# Swaps in an antibody Fv against a DUF6966 protein

The target was a DUF6966 domain-containing protein from Gammaproteobacteria.

Target sequence: MYENIRVQLTEMISLLEDEKSDWWVKHFKRALSAFDSNEFLNCANIIMAGSGGIGSLNDLVLGQSTNAKGEFCWKANADELNQKYKHLLGELYAFSKSVQKGS

Starting antibody Fv: VH: QVQLVQSGAEVKKPGSSVKVSCKASGGTLNDYDVHWVRQAPGQGLEYLGYINIEFDIENYNEKFKGRVTITADKSTSTAYMELSSLRSEDTAVYYCARDGPRGRGSGAYYWGQGTMVTVSS VL: DVVMTQSPLSLPVTLGQPASISCRSSQSLVFYDGHVTLYWFQQRPGQSPRRLIYKGSERDSGVPDRFSGSGSGTDFTLKISRVEAEDVGVYYCMQDLENPVTFGQGTKLEIK

The predicted pose of the binder on its target:
């Protein structure tokens, strides 16, 4: 159970690194550090602190890029990236709510 | 086009509970944060909390934690706010609000018509 | 909680004259990507709030250009260049940088 959460945290970090979402990479690295220290409530609190408001995890959209002219465009796999992101976020939120409820 | 339609006015006794509904017409709530805000007569706006229906997560103003419950039904695209242990100071108009379209910023863009809740003995 | 302080709380204005409403936050409202998490709402008598301004200065669709928002960090201003009769109501600033979302006390604009 908790091993699956660690895998999901590392996949989220990798996804966000590839997408150059540096602020959220740091955010999830703090959560992973708490997880690896068995501080599961602290891990849950860090994850949930990213929810809500403008620019929150709920509002984040991946797959943004620029073309050779420097104009905005979507990556060809943007839909796939966002589906993966939403899945990972949903699983991490479910874990976090479960830990917060049990404390 | 998008309109938020709330349930009708209610008169409640102290100590009871009220549950207010909020449903989108001409759109959906499912992909957005849905906020609940109240306004006592002649007073300012007071935030209660929000729900994100897609992720089934919610956050509450600490002042109301333990008395307010915000829920949703994804299949009907409807959000609910329930306030328990009602007191006379809970008399207010209760609003739901949905975040705006992407690119126009989040933050309470579409507002319901409000639901008057009167708490009196 | 982030405290939002508006001034003045009551603002009588002559038709056609400018109006200015101040909002101050207890901490910076600048988010990590540089955008400002500050909003302005108008509430006309007997109506639901209407969002006018988001990101401190961006006017929502259908909001007249006589409304403008400005400000930095912790100090924000809503200006109405020429007040019209339909502008009567209460104006609120709001922040959503930190939970809980908080509002200013409101500024009641009246025609004198």
């Amino acid at each position: 159970m908790y091993e699956n959460i660690r895998v999901q945290l590392t996949e989220m970090i990798s996804l966000l690194e590839d997408e150059k979402s540096d602020w959220w990479v740091k955010h999830f690295k703090r959560a992973l550090s708490a997880f690896d220290s068995n501080e599961f409530l602290n891990c849950a609190n860090i994850i949930m602190a990213g929810s809500g408001g403008i620019g929150s995890l709920n509002d984040l959209v991946l797959g943004q890029s620029t073309n050779a002219k420097g104009e905005f465009c979507w990556k060809a796999n943007a839909d796939e990236l966002n589906q993966k992101y939403k899945h990972l976020l949903g699983e991490l939120y479910a874990f976090s709510k479960s830990v917060q409820k049990g404390s | 086009q998008v309109q938020l339609v709330q349930s009708g006015a209610e008169v409640k006794k102290p100590g009871s509970s009220v549950k207010v509904s909020c449903k989108a017409s001409g759109g959906t709530l499912n992909d957005y944060d849905v906020h609940w805000v109240r306004q006592a007569p002649g007073q300012g706006l007071e935030y209660l909390g929000y729900i994100n229906i897609e992720f089934d997560i919610e956050n509450y103003n600490e002042k109301f934690k333990g008395r307010v419950t915000i829920t949703a039904d994804k299949s009907t695209s409807t959000a609910y706010m329930e306030l328990s242990s009602l007191r006379s100071e809970d008399t207010a108009v209760y609003y739901c609000a949905r975040d705006g379209p992407r690119g126009r910023g989040s933050g309470a863009y579409y507002w319901g018509q409000g639901t008057m809740v009167t708490v009196s003995s | 909680d982030v405290v939002m302080t508006q001034s003045p709380l009551s603002l009588p204005v002559t038709l056609g004259q400018p109006a200015s409403i101040s909002c101050r936050s207890s901490q910076s409202l600048v988010f990590y990507d540089g955008h400002v998490t500050l909003y302005w709402f108008q509430q006309r008598p007997g109506q639901s709030p209407r969002r006018l301004i988001y990101k401190g200065s961006e006017r929502d669709s259908g909001v007249p250009d006589r409304f403008s928002g400005s400000g930095s960090g912790t100090d924000f201003t809503l200006k109405i260049s020429r007040v019209e009769a339909e502008d009567v109501g209460v104006y609120y600033c709001m922040q959503d940088l930190e939970n809980p979302v908080t509002f200013g006390q409101g500024t009641k604009l009246e025609i004198k």

The site comprised a glycine-rich target loop, S51 to S56, and helical surfaces bearing W23, W24, M48, N58, K86, Y93 and K97. Binder residues are marked heavy or light, and unmarked residues are the target's. Numbering is sequential along each chain.

All structures and outcomes here came from computation, not measurement. Each design was built on and compared with the best so far, the incumbent.

## Heavy R102D and light H35Q

Together, heavy R102D and light H35Q were predicted to strongly disfavor binding. Heavy R102 had grazed D59 and V61, while light H35 lay against I54. The variant could not be placed reliably. An aspartate near D59 might be repelled, but neither swap was isolated.

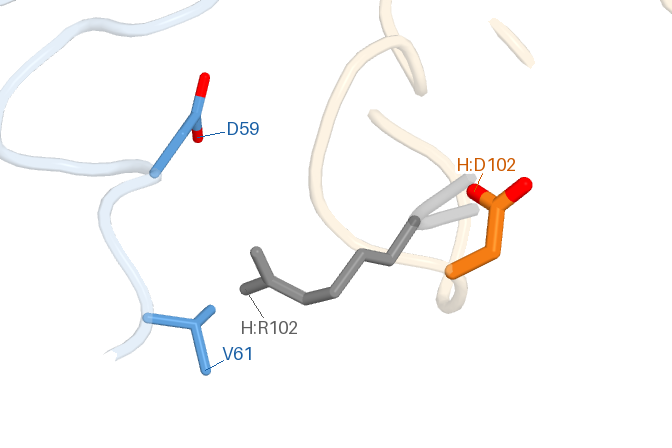
Heavy R102D near D59 and V61, with the old side chain gray, the new one orange and target residues blue. Dashes in these pictures mark polar contacts in a single prediction; a bond that most other predictions lack is treated as absent in the text.

## Light Y32L and light D96A

Versus the incumbent, the light Y32L and D96A variant was the weaker predicted binder. Light Y32 had packed against W23 and W24 and hydrogen-bonded to W24, while light D96 skimmed G53 and I54. No dependable pose emerged, though leucine's side chain could not supply that hydrogen bond.

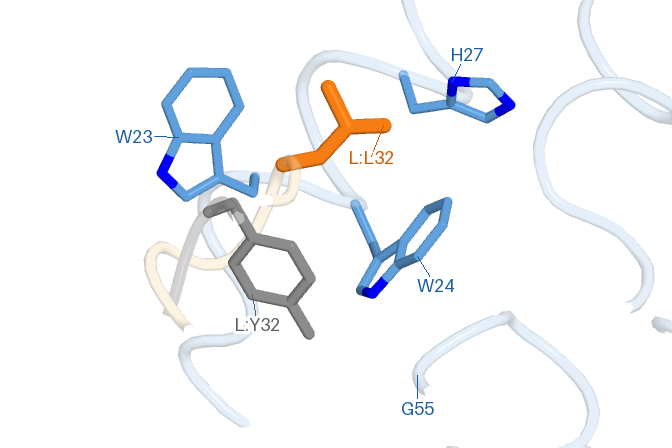
Light Y32L beside W23, W24, H27 and G55.

## Heavy E58K and heavy S106R

With heavy E58K and S106R applied, predicted binding fell sharply. Heavy E58 had brushed K97, and heavy S106 had brushed I54 and D59. The new arrangement was uncertain, so repulsion from K97 and crowding by arginine remained only possibilities.

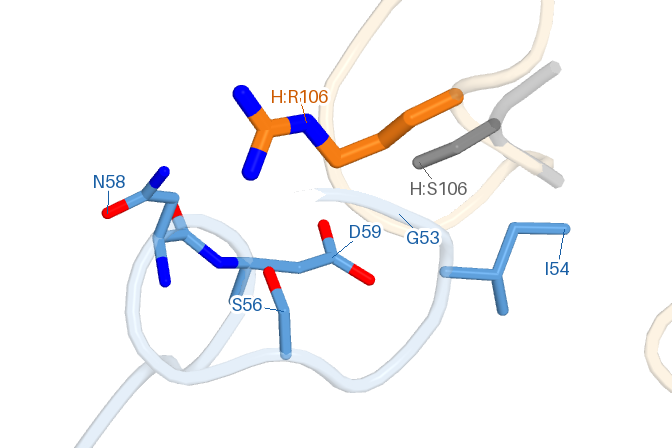
Heavy S106R near G53, I54 and D59.

## Heavy F55I and heavy R102K

Heavy F55I with R102K weighed heavily against modelled binding. Heavy F55 had nestled among N58, K86, L89, G90 and Y93, whereas heavy R102 scarcely reached D59 and V61. Losing the ring seemed the likelier cause, but the swaps came together and gave no trustworthy pose.

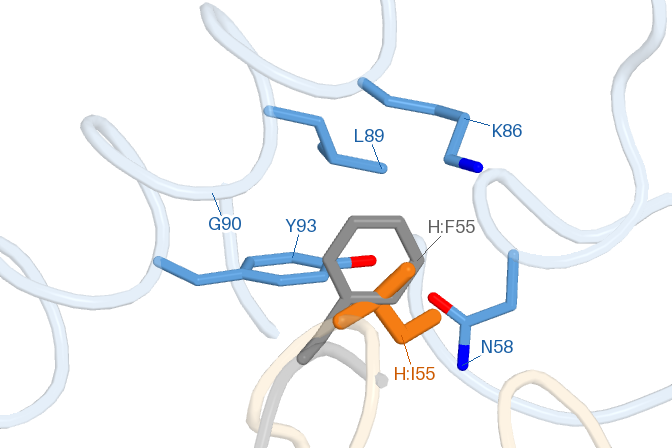
Heavy F55I laid onto the incumbent's pose, among N58, K86, L89, G90 and Y93.

## Heavy F55H and heavy D56E

The heavy F55H and D56E variant was predicted to be a far weaker binder. Its placement was unresolved. Histidine is more polar than the ring that had met L89 and Y93, and glutamate's extra length might have disturbed heavy D56's salt bridge to K97.

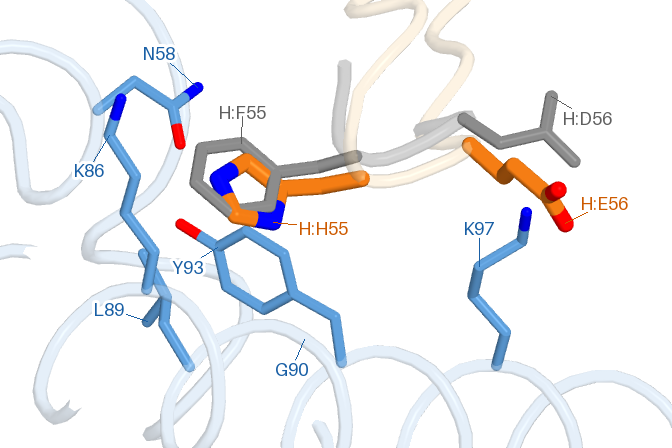
Heavy F55H and D56E with L89, Y93 and K97 among their neighbors.

## Light H35I

When light H35I was applied, computed binding went down. The histidine had rested against I54, but the variant had no reliable pose, leaving the contacts unable to explain the loss. The starting design remained the incumbent.

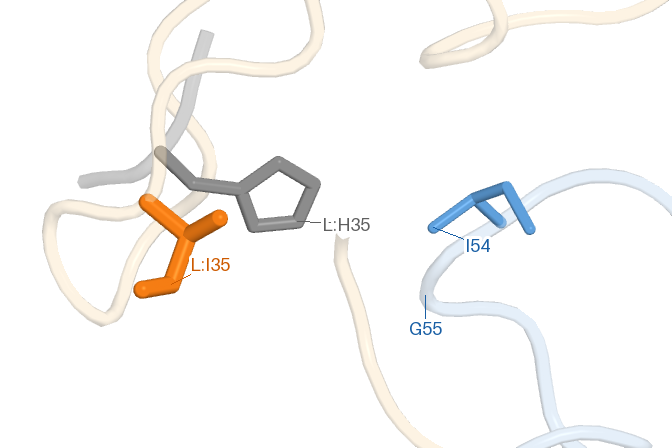
Light H35I beside I54 and G55.

## Light V101F

Light V101F, in CDR-L3, favored predicted binding and was carried forward. Valine had made no steady target contact, whereas phenylalanine reached G52. Glycine leaves its backbone exposed, which probably suited a flat ring. Meanwhile, light K55 replaced light Y39 against I54.

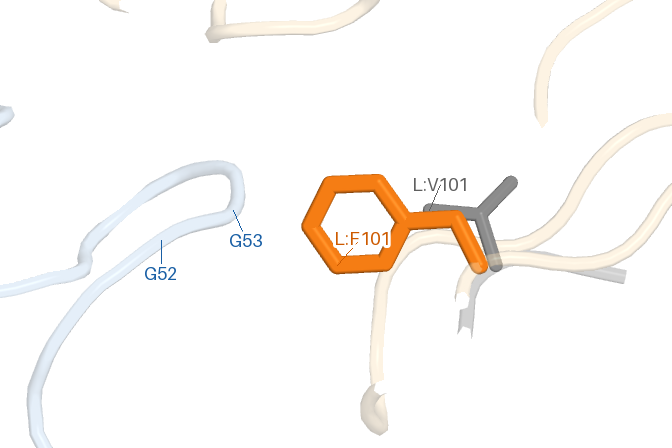
Light V101F next to G52 and G53.

## Heavy I57V

The heavy I57V variant was predicted to bind about as well as the incumbent. Valine kept isoleucine's packing against M48 and Y93, suggesting that a smaller branched hydrocarbon sufficed. Light Y39 regained I54 and light N99 hydrogen-bonded to the S51 backbone, but the swap was not kept.

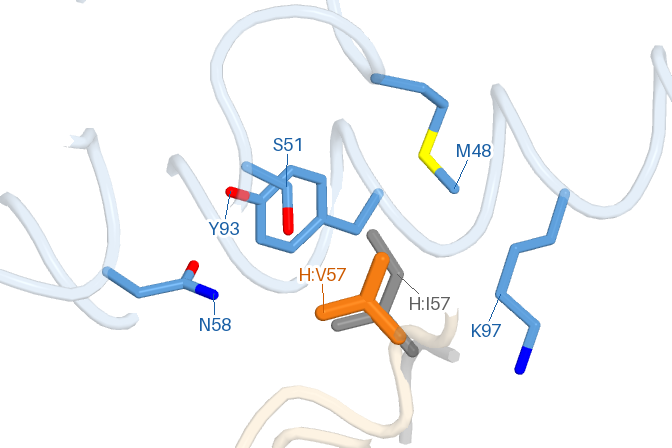
Heavy I57V near M48, S51 and Y93.

## Heavy E54F and light N99R

With heavy E54F and light N99R, predicted binding rose, and both joined the incumbent. Heavy E54, initially salt-bridged to K86, had by now only grazed it, while phenylalanine packed against that lysine. Light N99 had hardly met S51, while the longer arginine hydrogen-bonded to its backbone and side chain. Either swap could have supplied the gain.

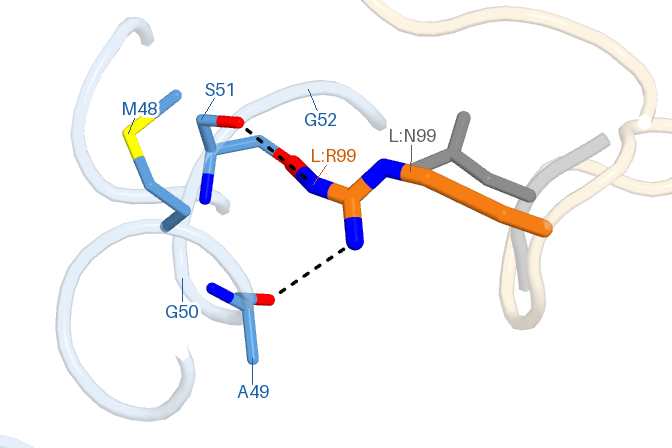
Light N99R alongside M48, A49 and S51.

## Heavy F55S

Heavy F55S strongly disfavored computed binding. No convincing pose was found, but small, polar serine could hardly cover the surface around L89, G90 and Y93. This lone swap supported the suspicion that the phenylalanine mattered.

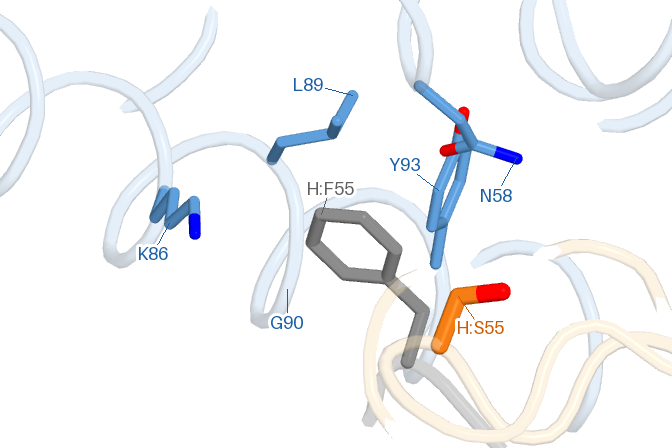
Heavy F55S among N58, K86, L89, G90 and Y93.

## Light H35I on the updated incumbent

This time the light H35I variant was by far the stronger predicted binder, and it became the incumbent. Isoleucine packed against I54, as histidine had. Elsewhere, heavy D33 gained packing with N58, light F31 met W23, and light Y32 hydrogen-bonded to the G55 backbone.

The same swap had lost before light V101F, light N99R and heavy E54F arrived. Perhaps those changes seated the target loop so that a hydrophobic partner for I54 could pay off.

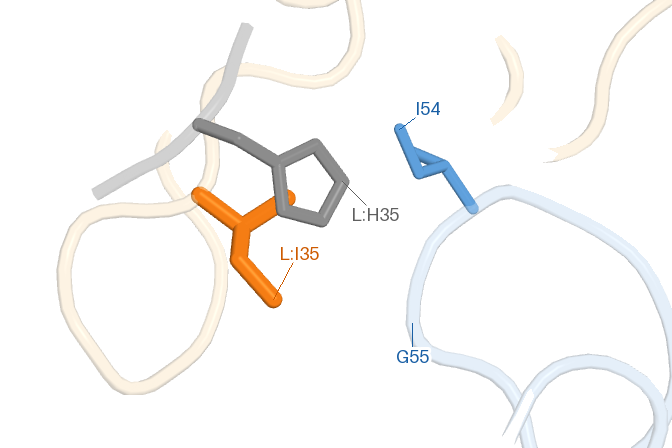
Light H35I with I54 and G55.

## Light F31G and light F101H

Applying light F31G and F101H sent modelled binding steeply down. Light F31 had covered W23 and W24, and light F101 had covered G52 and G53. Neither replacement held a steady contact, and heavy Y50 lost its hydrogen bonds to S51, suggesting that the disruption spread.

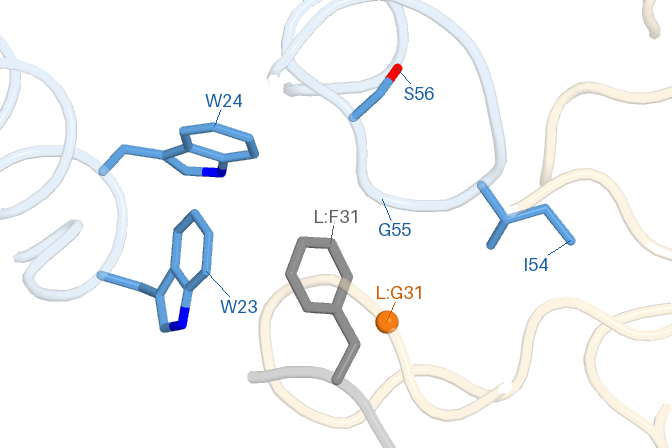
Light F31G near W23, W24 and G55.

## Heavy D33Y

Heavy D33Y, in CDR-H1, was expected to impair binding severely. Like aspartate, tyrosine packed against and hydrogen-bonded to N58, and it also engaged G52. However, heavy Y50 lost its hold on S51 and G52. The larger residue apparently gained contacts at its neighbor's expense.

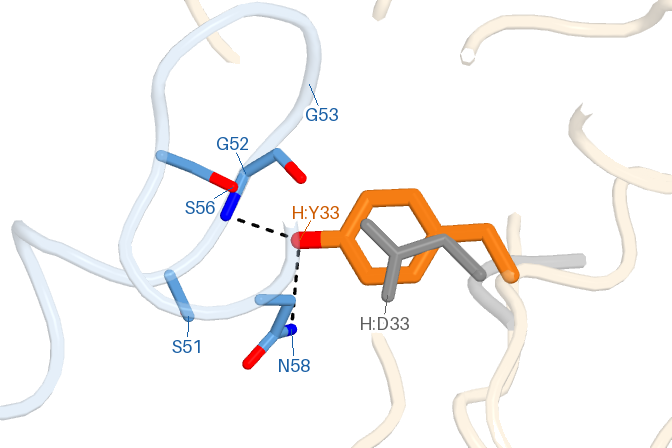
Heavy D33Y beside S51, G52 and N58.

## Heavy I57H

The heavy I57H variant was a much weaker binder in the prediction. Histidine retained M48 and added a hydrogen bond to S51, but lost Y93. Since valine had kept both packing partners without penalty, nonpolar contact spanning them probably mattered more than the new bond.

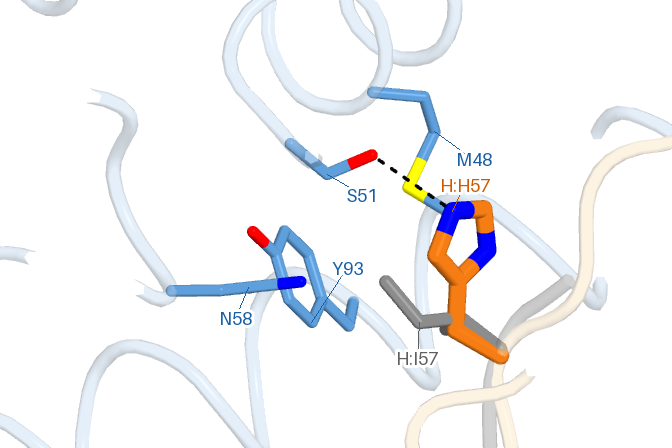
Heavy I57H near M48, S51, N58 and Y93.

## Heavy Y50H and light Y39M

With heavy Y50H and light Y39M, computed binding declined. Heavy Y50 had hydrogen-bonded to S51 and lain against G52, but the shorter histidine only skimmed them. Methionine met I54 more fully than light Y39 had, yet light I35 and T37 lost that contact. The swaps' effects could not be separated.

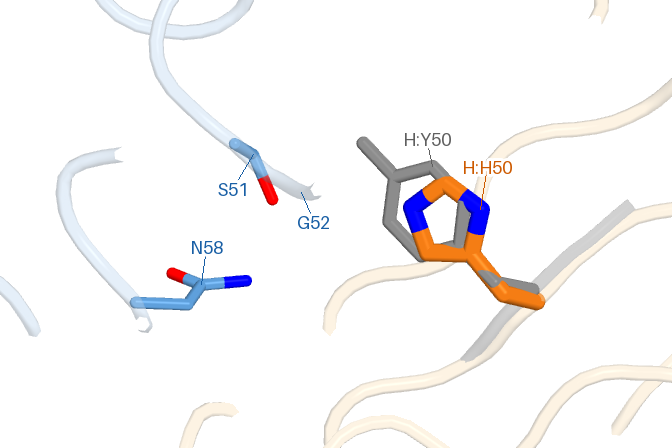
Heavy Y50H next to S51, G52 and N58.

## Light F31G

Light F31G alone disfavored predicted binding. Glycine gave up the ring's packing against W23 and W24, and light Y32 traded its hydrogen bonds to W24 and G55 for contacts with A49 and S56. The loss was milder than with light F101H included, implying that the histidine had added harm.

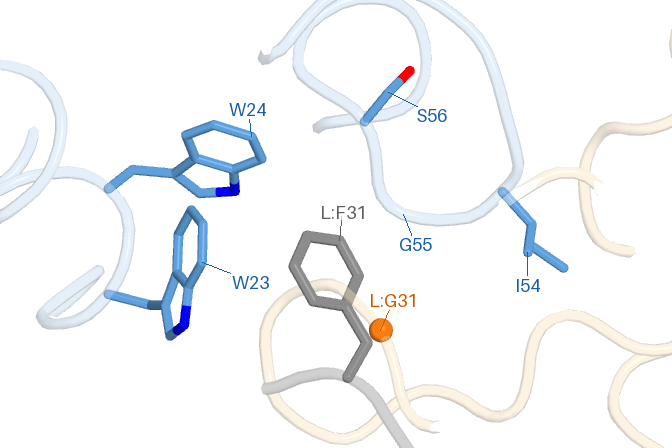
Light F31G with W23, W24, G55 and S56.

## Light F31L

Against the incumbent, the light F31L variant was predicted to be far weaker. Leucine left the tryptophans and merely brushed I54 and G55. Light I35, R99 and F101 also lost packing against I54, A49 and G52, respectively. That wider disturbance might explain why leucine fared worse than glycine despite being hydrophobic.

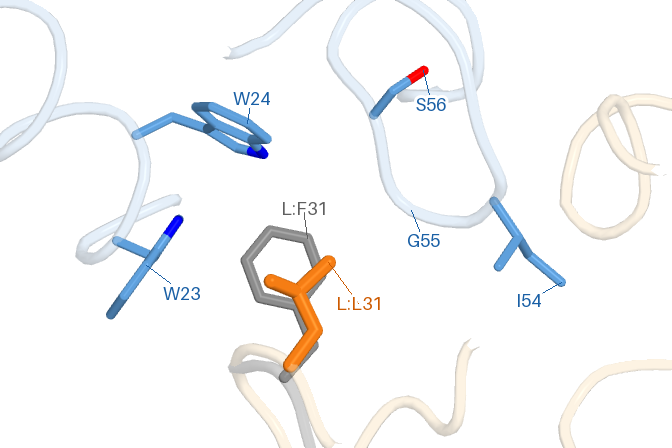
Light F31L near W23, W24, I54 and G55.

## Heavy D56I

Once heavy D56I was applied, modelled binding dropped sharply. Isoleucine preserved the backbone hydrogen bond to K97 but lost the salt bridge, pointing to the negative charge as aspartate's main contribution.

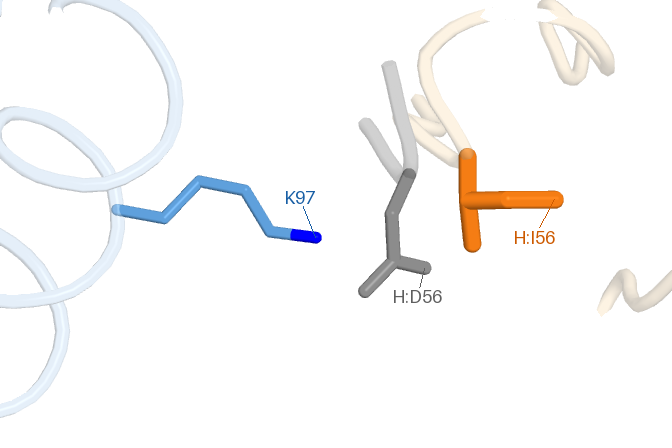
Heavy D56I beside K97.

## The final incumbent

The best design carried heavy E54F with light H35I, N99R and V101F, and was predicted to bind far better than the start, with a confidently modelled interface.

Final sequence: VH: QVQLVQSGAEVKKPGSSVKVSCKASGGTLNDYDVHWVRQAPGQGLEYLGYINIFFDIENYNEKFKGRVTITADKSTSTAYMELSSLRSEDTAVYYCARDGPRGRGSGAYYWGQGTMVTVSS VL: DVVMTQSPLSLPVTLGQPASISCRSSQSLVFYDGIVTLYWFQQRPGQSPRRLIYKGSERDSGVPDRFSGSGSGTDFTLKISRVEAEDVGVYYCMQDLERPFTFGQGTKLEIK

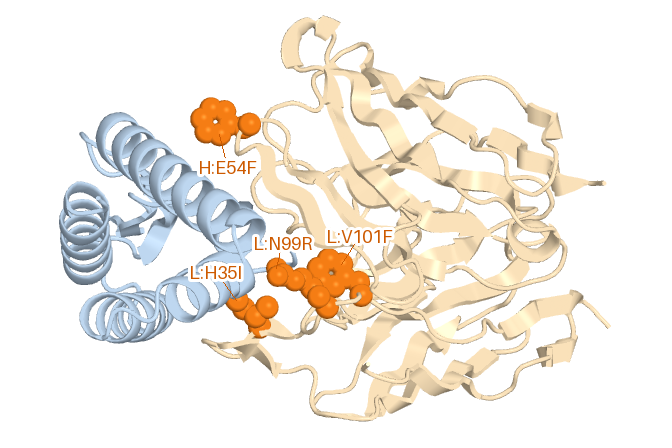
The final complex, with the target pale blue, the binder pale orange and side chains that differ from the start as orange spheres.

## What this target wants from a binder

On the helices, the predictions favored phenylalanine at heavy 55 against L89, G90 and Y93, aspartate at heavy 56 for K97, and isoleucine or valine at heavy 57 across M48 and Y93. Aromatic light F31 and Y32 suited W23 and W24.

Along the loop, they favored phenylalanine at light 101 over the glycines, heavy Y50 hydrogen-bonding to S51, and isoleucine at light 35 against I54, the last only alongside the other retained swaps. Heavy F54 at K86 and light R99 at S51 were supported as a pair.

The predictions argued against shrinking heavy F55 or light F31, removing heavy D56's charge, putting histidine at heavy 57, or replacing compact heavy D33 with a bulky ring.